# Reading the interface between a nanobody and a fungal Bola-like protein

The target, a Bola-like protein from Pezizomycotina: MSASSGVTPESLKALLEEKVGAVHVEIADLSGGCGQMFEAVIVSQQFEKKTTLARHRLVNAALKEQIAAIHAWTPKCHTPEEWEKKKAQA

The starting binder, a nanobody of 121 residues: QVQLVESGGGLVQAGGSLRLSCAASGYTSSVYGYGWFRQAPGKEREGVAAMNSSGEYILYADSVKGRFTISRDKGKNTVYLQMDSLKPEDTATYYCAAVTLKEYTSRYNQWGQGTQVTVSS

Predicted structure:
Amino acid sequence: MSASSGVTPESLKALLEEKVGAVHVEIADLSGGCGQMFEAVIVSQQFEKKTTLARHRLVNAALKEQIAAIHAWTPKCHTPEEWEKKKAQA
Amino acid sequence: QVQLVESGGGLVQAGGSLRLSCAASGYTSSVYGYGWFRQAPGKEREGVAAMNSSGEYILYADSVKGRFTISRDKGKNTVYLQMDSLKPEDTATYYCAAVTLKEYTSRYNQWGQGTQVTVSS
Repeated sequence: MSASSGVTPESLKALLEEKVGAVHVEIADLSGGCGQMFEAVIVSQQFEKKTTLARHRLVNAALKEQIAAIHAWTPKCHTPEEWEKKKAQA
Repeated sequence: QVQLVESGGGLVQAGGSLRLSCAASGYTSSVYGYGWFRQAPGKEREGVAAMNSSGEYILYADSVKGRFTISRDKGKNTVYLQMDSLKPEDTATYYCAAVTLKEYTSRYNQWGQGTQVTVSS
């Protein structure tokens, strides 16, 4: 795969906690250690009453430099209430 | 727990083609993405191709771009690697792998047994 981006799942998790107020974060590196393709579950109160697009824009603004350095970024954004309902369905 | 079983490896002449298959079973709904890796004797394992679970995003190693194609059959939980214009340098054991959540941060953590691809000159 491509050269390393310098972005790691751990650094993204820390930034989401700091800048987006995330209370739960799951992040997968799908690029084999190159830090180029990530999927994430992000749970934050800051997503309340926001559309999916607005939630993505909030996250992408907080991670602007990191996202510019990678090939692909796929966030799944939930409020704590939505996340509790999703876990209960499981 | 996801089980991955590769097939389709073999001996082929340079310029030829092979299609590798990776049958995924078990908790496949927990998979974030799939990848193909390869390892030649005396070399480190390297990533060849990867796709996220939806298939929306795909990444290739520069050495295989334009020659290899990763794809999947959503109905069969099968991931493929189509390998065209094969070169002797592509000789390796090829592994299917998946990323599942084991901690809050995850990397490739589910691996198949590997299938041998040998490209003769």

Residues are numbered sequentially along each chain, not by an antibody scheme. The site spanned a target helix (P9, E10, K13), several strands (H24 to D29, M37 to V41, A72 to T74) and loops including M1, L30 to G32 and H71. The binder's CDR3 lay along target residues 24 to 32 and reached the helix, its CDR1 faced the strands, and its CDR2 approached target M1, H71 and A72.

All structures and binding outcomes here were computed, not measured. Each variant was made from, and compared with, the best design so far, called the template.

## 1. M51W+S53H

M51W+S53H rendered the binder less sticky toward the target in the prediction. Both positions lay in CDR2. Tryptophan only grazed target M37, as methionine had, and histidine gave up the serine's faint contact with target E39. Binder V99 also came off target A28. The larger side chains gained nothing, and the template was kept.

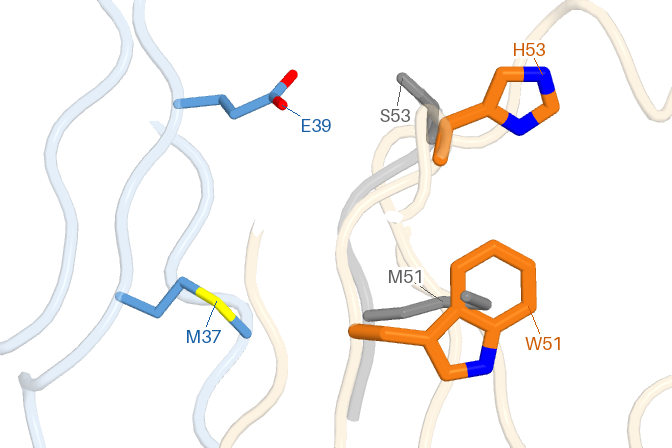
M51W+S53H near target M37 and E39, with old side chains in gray, new ones in orange and target residues in blue. Here and below, any dashes link polar atoms that lie close in one sampled model; the text follows the consensus of the predictions, so the two can differ.

## 2. Y32W+L101R

For Y32W+L101R, the computed verdict was an improved binder. In CDR1, Y32 had hydrogen-bonded to target E26 and rested on A28 and E39. Tryptophan lost that bond but spread across target E26, I27, A28, E39, A40 and V41. In CDR3, L101 had simply leaned on target E26, whereas arginine added a salt bridge to it. Nearby, binder S106 picked up contact with target A28 as V99 lost it.

A broad ring suits a strand surface, and a positive charge suits a glutamate, so either mutation or both may have helped. The pair entered the template.

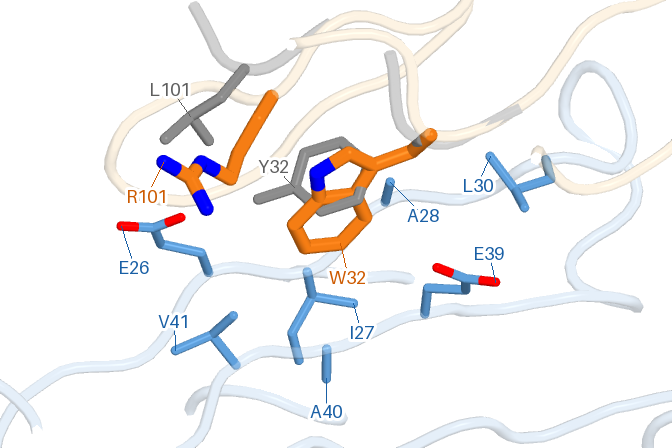
Y32W+L101R with target E26 to A28 and E39 to V41.

## 3. W32G+Y57V

With W32G+Y57V, recognition of the target was predicted to deteriorate sharply. No reliable complex emerged, so the new contacts could not be read. Glycine removed the CDR1 ring that had covered the target strands, and valine shortened the CDR2 residue resting on target A72. Losing the tryptophan seemed the likelier cause, though it was not tested alone. The template stayed.

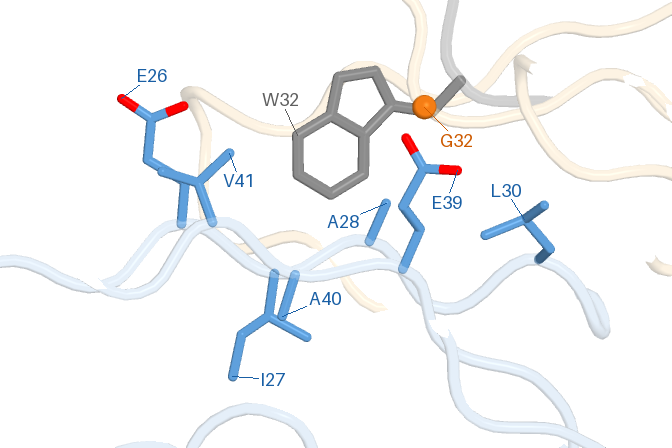
W32G with target E26 to A28 and E39 to V41.

## 4. N52L+S106N

N52L+S106N made the binder far less sticky in the model, with no trustworthy pose. In the template, N52 of CDR2 hydrogen-bonded to target E39, which a leucine side chain cannot do. S106 of CDR3 sat against target A28 and paired its backbone with I27 and D29, as neighboring strands do in a sheet. Asparagine may have crowded that pairing. Neither mutation was kept.

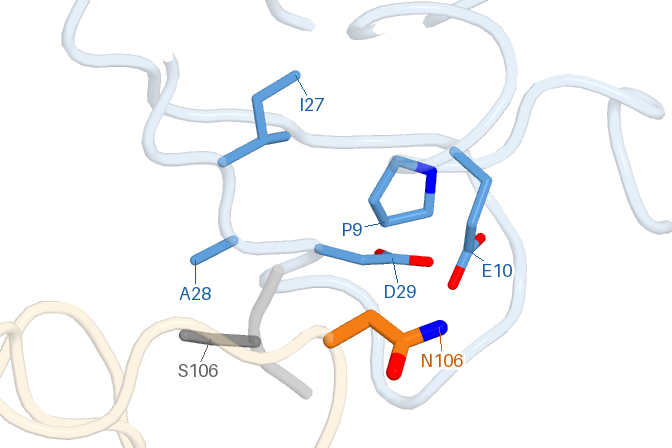
S106N with target P9, E10 and I27 to D29.

## 5. N52L+L59F

The predicted verdict on N52L+L59F was a severely impaired binder, again without a dependable pose. Besides removing the polar partner of target E39, this variant put a rigid ring where L59 of CDR2 had nestled among target M1, S31 and H71. Both variants carrying N52L had lost their pose, which cast suspicion on it without isolating it. The template was unchanged.

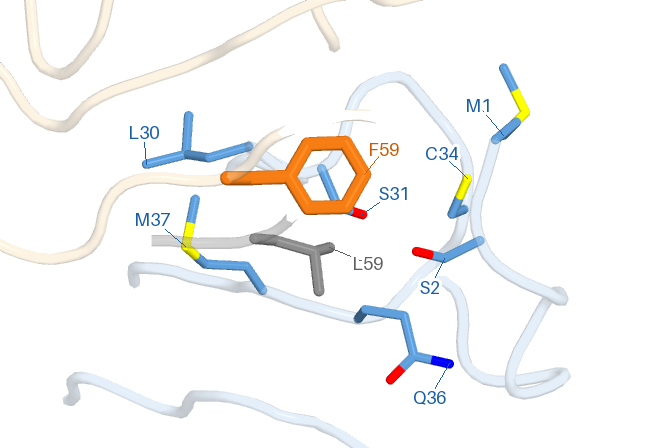
L59F with target M1, S2, S31, Q36 and M37.

## 6. A50E+S106T

Under A50E+S106T, recognition was expected to fall steeply, and the binder found no convincing placement. A50 of CDR2 had touched target M1, so glutamate brought bulk and charge to a small nonpolar contact. Threonine added a branch right beside the backbone that paired with target I27 and D29. Either could have disrupted the fit, and both were dropped.

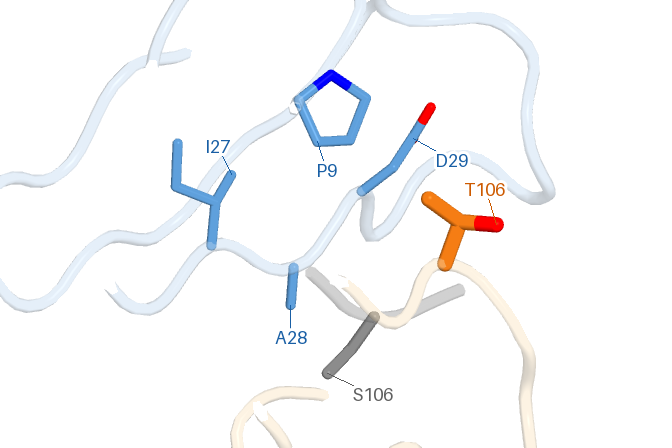
S106T with target P9 and I27 to D29.

## 7. I58E+S106T

I58E+S106T left the binder much less sticky by prediction. Position 58 in CDR2 kept its backbone hydrogen bond to target H71. T106, however, lost the pairing with target I27 and D29 and touched P9 instead. Binder Y104 lost its own backbone bond to target I27, while T105 and N52 lost hydrogen bonds to target E10 and E39.

New contacts from binder S53 to target E39 and L59 to target M37 did not compensate. The pattern suggested that threonine had pried CDR3 off the strand, and the template stood.

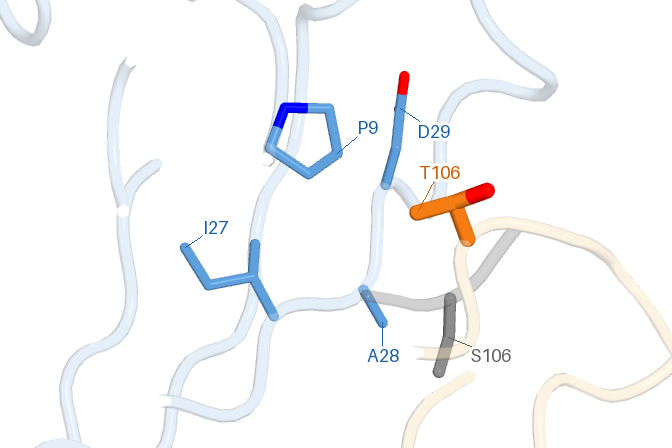
S106T, from the I58E+S106T variant, with target P9 and I27 to D29.

## 8. V99I+E103N

For V99I+E103N, the modelled verdict was a greatly impaired binder. Within CDR3, isoleucine kept the valine's contact with target L30 and added A28, while asparagine lost the glutamate's slight contact with target H24 to E26. Binder L59 gained target M37, but T105 came away from target E10. A shift in the loop was plausible, although the contacts did not fully explain so large a drop. The pair was discarded.

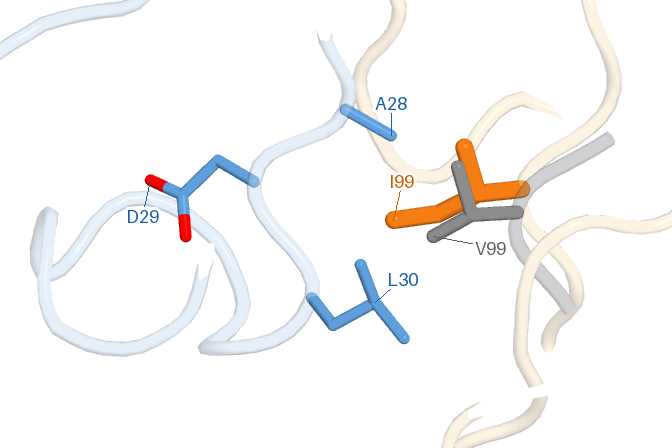
V99I with target A28, D29 and L30.

## 9. L59F+T105K

With L59F+T105K, predicted recognition deteriorated greatly. Phenylalanine kept target S31 and H71 but exchanged M1 for S2 and Q36. In CDR3, lysine replaced the threonine's hydrogen bond to target E10 with a salt bridge. Meanwhile, binder R107 lost its own bridge to that glutamate and its contact with target P9, and S106 lost its backbone bond to target D29.

The lysine may have competed with R107, a reminder that a new salt bridge can come at the cost of an existing one. The template was retained.

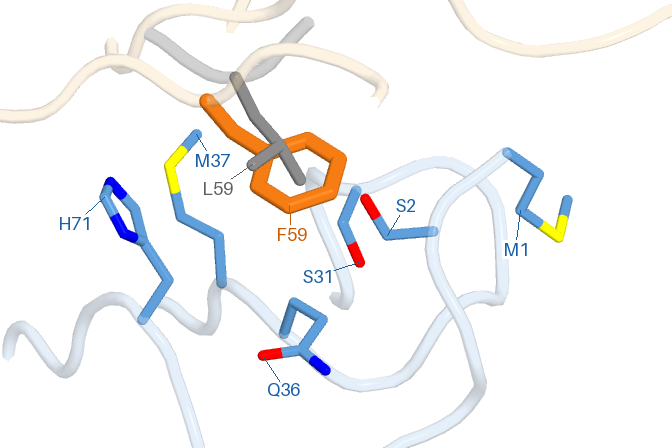
L59F with target M1, S2, S31, Q36, M37 and H71.

## 10. Y57D+L59V

Y57D+L59V rendered the binder far less sticky in the calculation. Aspartate kept the tyrosine's contact with target A72, added M37 and hydrogen-bonded to T74. Valine kept the leucine's partners and also reached target M37. The only loss was the packing of binder R101 against target E26. These contacts did not explain the result, and neither mutation went forward.

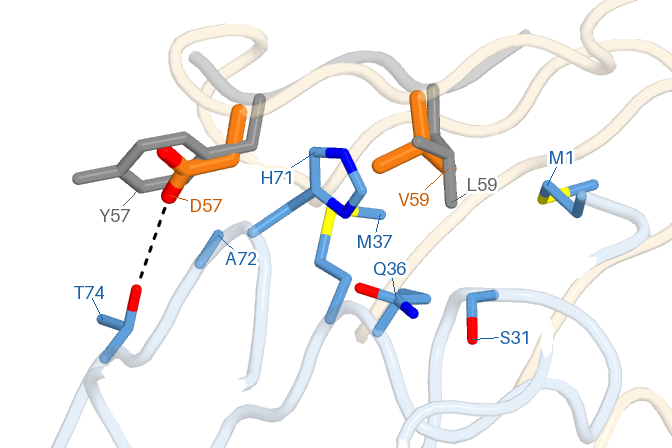
Y57D+L59V with target M1, S31, M37, H71, A72 and T74.

## 11. E103G

The computed verdict on E103G was an improved binder. The CDR3 glutamate had only brushed target H24, V25 and E26. Glycine stayed marginally in touch with target E26, and binder W32 lost contact with target I27, so no new contact accounted for the gain.

Removing a negative charge near target E26 may have helped. Asparagine had also removed it in variant 8, alongside V99I, and fared poorly, so glycine's small size or backbone freedom may have mattered too. E103G joined the template.

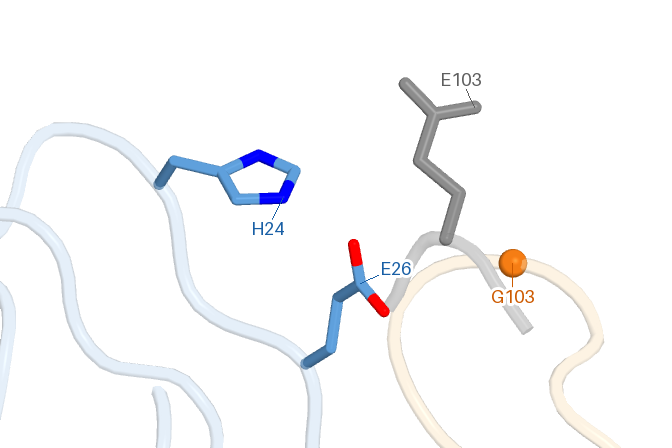
E103G with target H24 and E26.

## 12. Y57F

With Y57F, recognition was predicted to continue essentially unaltered. Phenylalanine rested on target A72 just as tyrosine had, implying that the hydroxyl contributed little. The template kept its tyrosine.

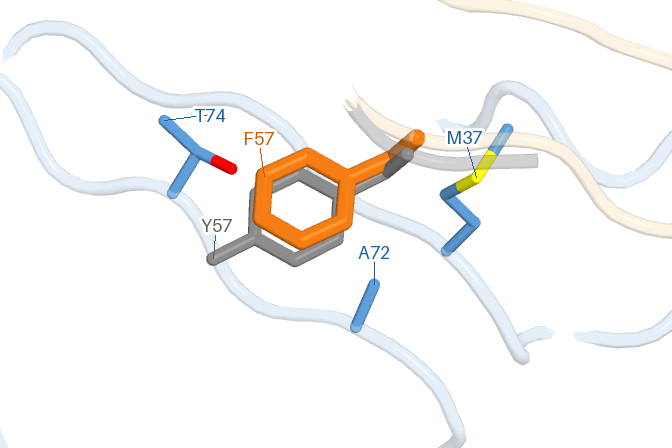
Y57F with target M37, A72 and T74.

## 13. I58M+Y108S

I58M+Y108S made the binder much less sticky in the prediction, and no credible pose was found. I58 had bonded to target H71 through its backbone, which methionine could in principle also do. Y108 of CDR3 had lain against target L30 and G32 and hydrogen-bonded to the L30 backbone. Serine has a hydroxyl but neither the ring nor the reach, making it the stronger suspect. The template stayed.

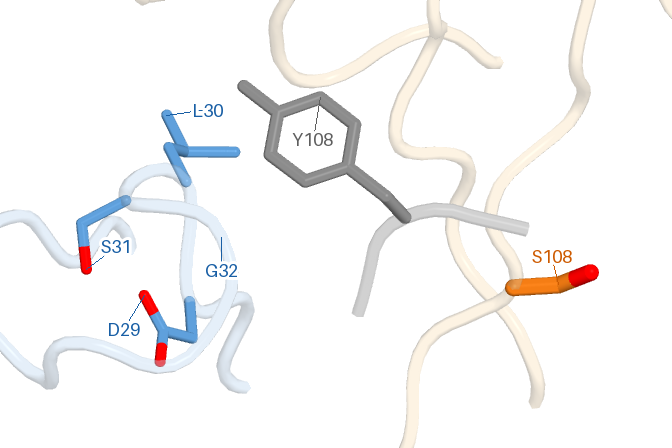
Y108S with target D29 to G32, the variant laid onto the earlier design's pose.

## 14. R101K+S106R

For R101K+S106R, the predicted verdict was a badly impaired binder. Lysine preserved the salt bridge to target E26. R106 also bridged to E26 and still touched target A28, but the backbone pairing with I27 and D29 was gone. Binder T105 lost its contact with target P9 and its bond to E10, and framework F37 left target G32.

Extra charge pairing apparently could not replace the strand pairing. Every variant enlarging S106 had fared far worse, though always with a second mutation. Both changes were dropped.

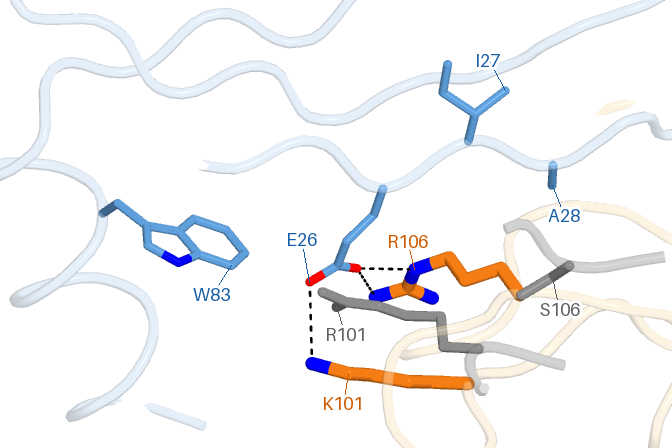
R101K+S106R with target E26, I27, A28 and W83.

## 15. V99I+R107P

Under V99I+R107P, recognition was expected to deteriorate. Isoleucine again added target A28, and binder W32 regained target I27. Proline, however, gave up the arginine's contact with target P9 and its salt bridge to E10. Binder S106 lost its bond to target D29, perhaps because proline constrained the adjacent backbone.

Binder T105 also left target E10, as in the earlier V99I variant, so the isoleucine may have shared the blame. The template was kept.

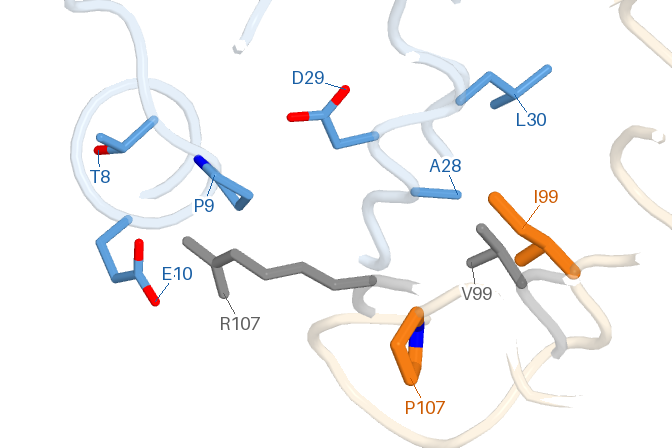
V99I+R107P with target P9, E10 and A28 to L30.

## 16. Y57K+Y104D

Y57K+Y104D rendered the binder stickier toward the target in the model. In CDR3, Y104 had rested on target K13 and H24. Aspartate let go of H24 but formed a salt bridge with K13 and preserved the backbone bond to target I27. In CDR2, K57 only skimmed target M37 and A72 to T74, while binder L59 gained target M37.

Pairing an acid with the target's lysine was the most visible explanation, although the two mutations were not separated. Both entered the template.

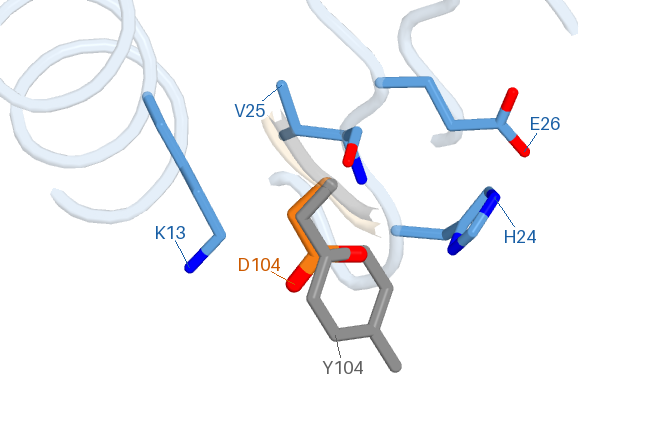
Y104D with target K13 and H24 to E26.

## 17. T105S+Y108Q

The modelled verdict on T105S+Y108Q was a severely impaired binder. Serine left the threonine's place at target P9 and E10 and hovered near K13 and V25 to I27. Glutamine made no lasting contact where tyrosine had held target L30 and G32.

Binder N52 lost its bond to target E39, and L59 and D104 lost packing on target S31 and K13, respectively. New contacts from binder W32 to target I27 and R107 to target A28 suggested that the binder had slid. The template stood.

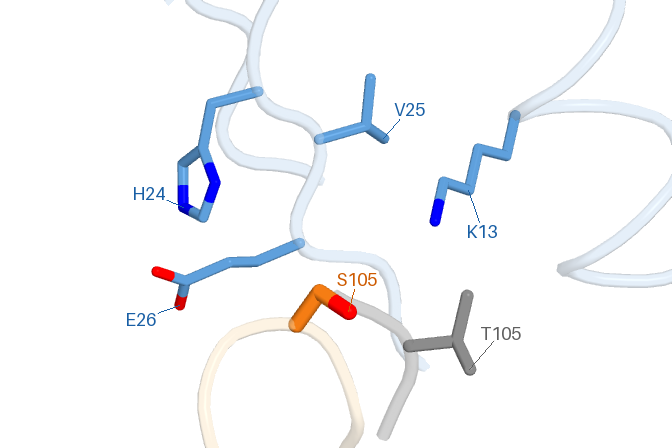
T105S with target K13 and H24 to E26, the old binder laid onto the new pose.

## 18. L59I

With L59I, predicted recognition remained about the same. Isoleucine kept target M1, M37 and H71 and lost S31, suggesting that this CDR2 position tolerated a different aliphatic shape of equal size. The template kept its leucine.

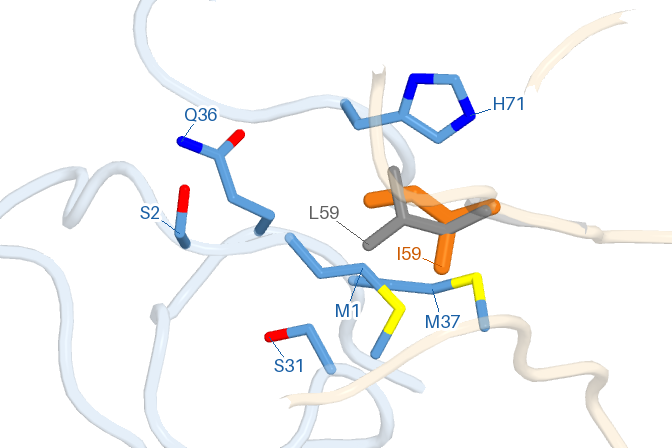
L59I with target M1, S2, S31, Q36, M37 and H71.

## The resulting design

The best design was variant 16, carrying Y32W+Y57K+L101R+E103G+Y104D. It was predicted to bind far better than the starting nanobody, and its interface was modelled with confidence.

Its sequence: QVQLVESGGGLVQAGGSLRLSCAASGYTSSVWGYGWFRQAPGKEREGVAAMNSSGEKILYADSVKGRFTISRDKGKNTVYLQMDSLKPEDTATYYCAAVTRKGDTSRYNQWGQGTQVTVSS

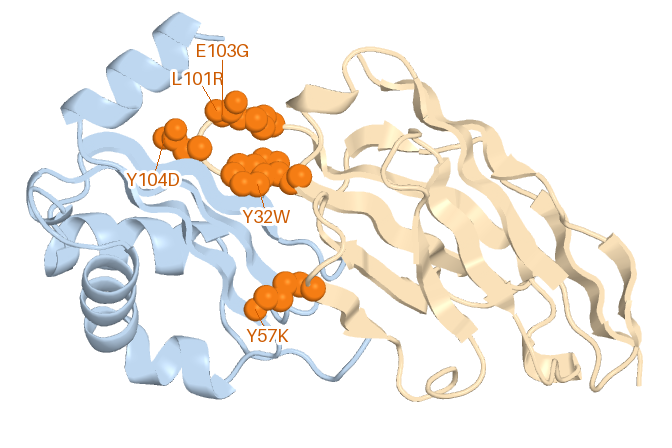
The whole final complex, with the target in pale blue, the binder in pale orange and side chains that differ from the start as orange spheres.

## What this target wants from a binder

The predictions favored a CDR3 whose backbone paired with target I27 and D29 through binder positions 104 and 106, with a small serine at 106. Around that pairing, they favored complementary charges: binder R101 for target E26, D104 for target K13 and R107 for target E10. Binder T105 supplied a short hydrogen-bonding partner for target E10, and glycine was preferred to glutamate at 103.

The favored packing came from a broad aromatic at binder position 32 over the target strands, tyrosine at 108 against target L30 and G32, and leucine or isoleucine at 59 among target M1, M37 and H71. Binder N52 and the backbone of position 58 provided hydrogen bonds to target E39 and H71.

The predictions argued against enlarging binder positions 99 or 106, removing the rings at 32 or 108, making 52 nonpolar, or placing lysine at 105 or proline at 107. Most of these cautions rested on paired mutations, so individual blame remained an inference. Across the variants, added contacts were not favored when they came at the expense of the CDR3 strand pairing or its hold on target E10.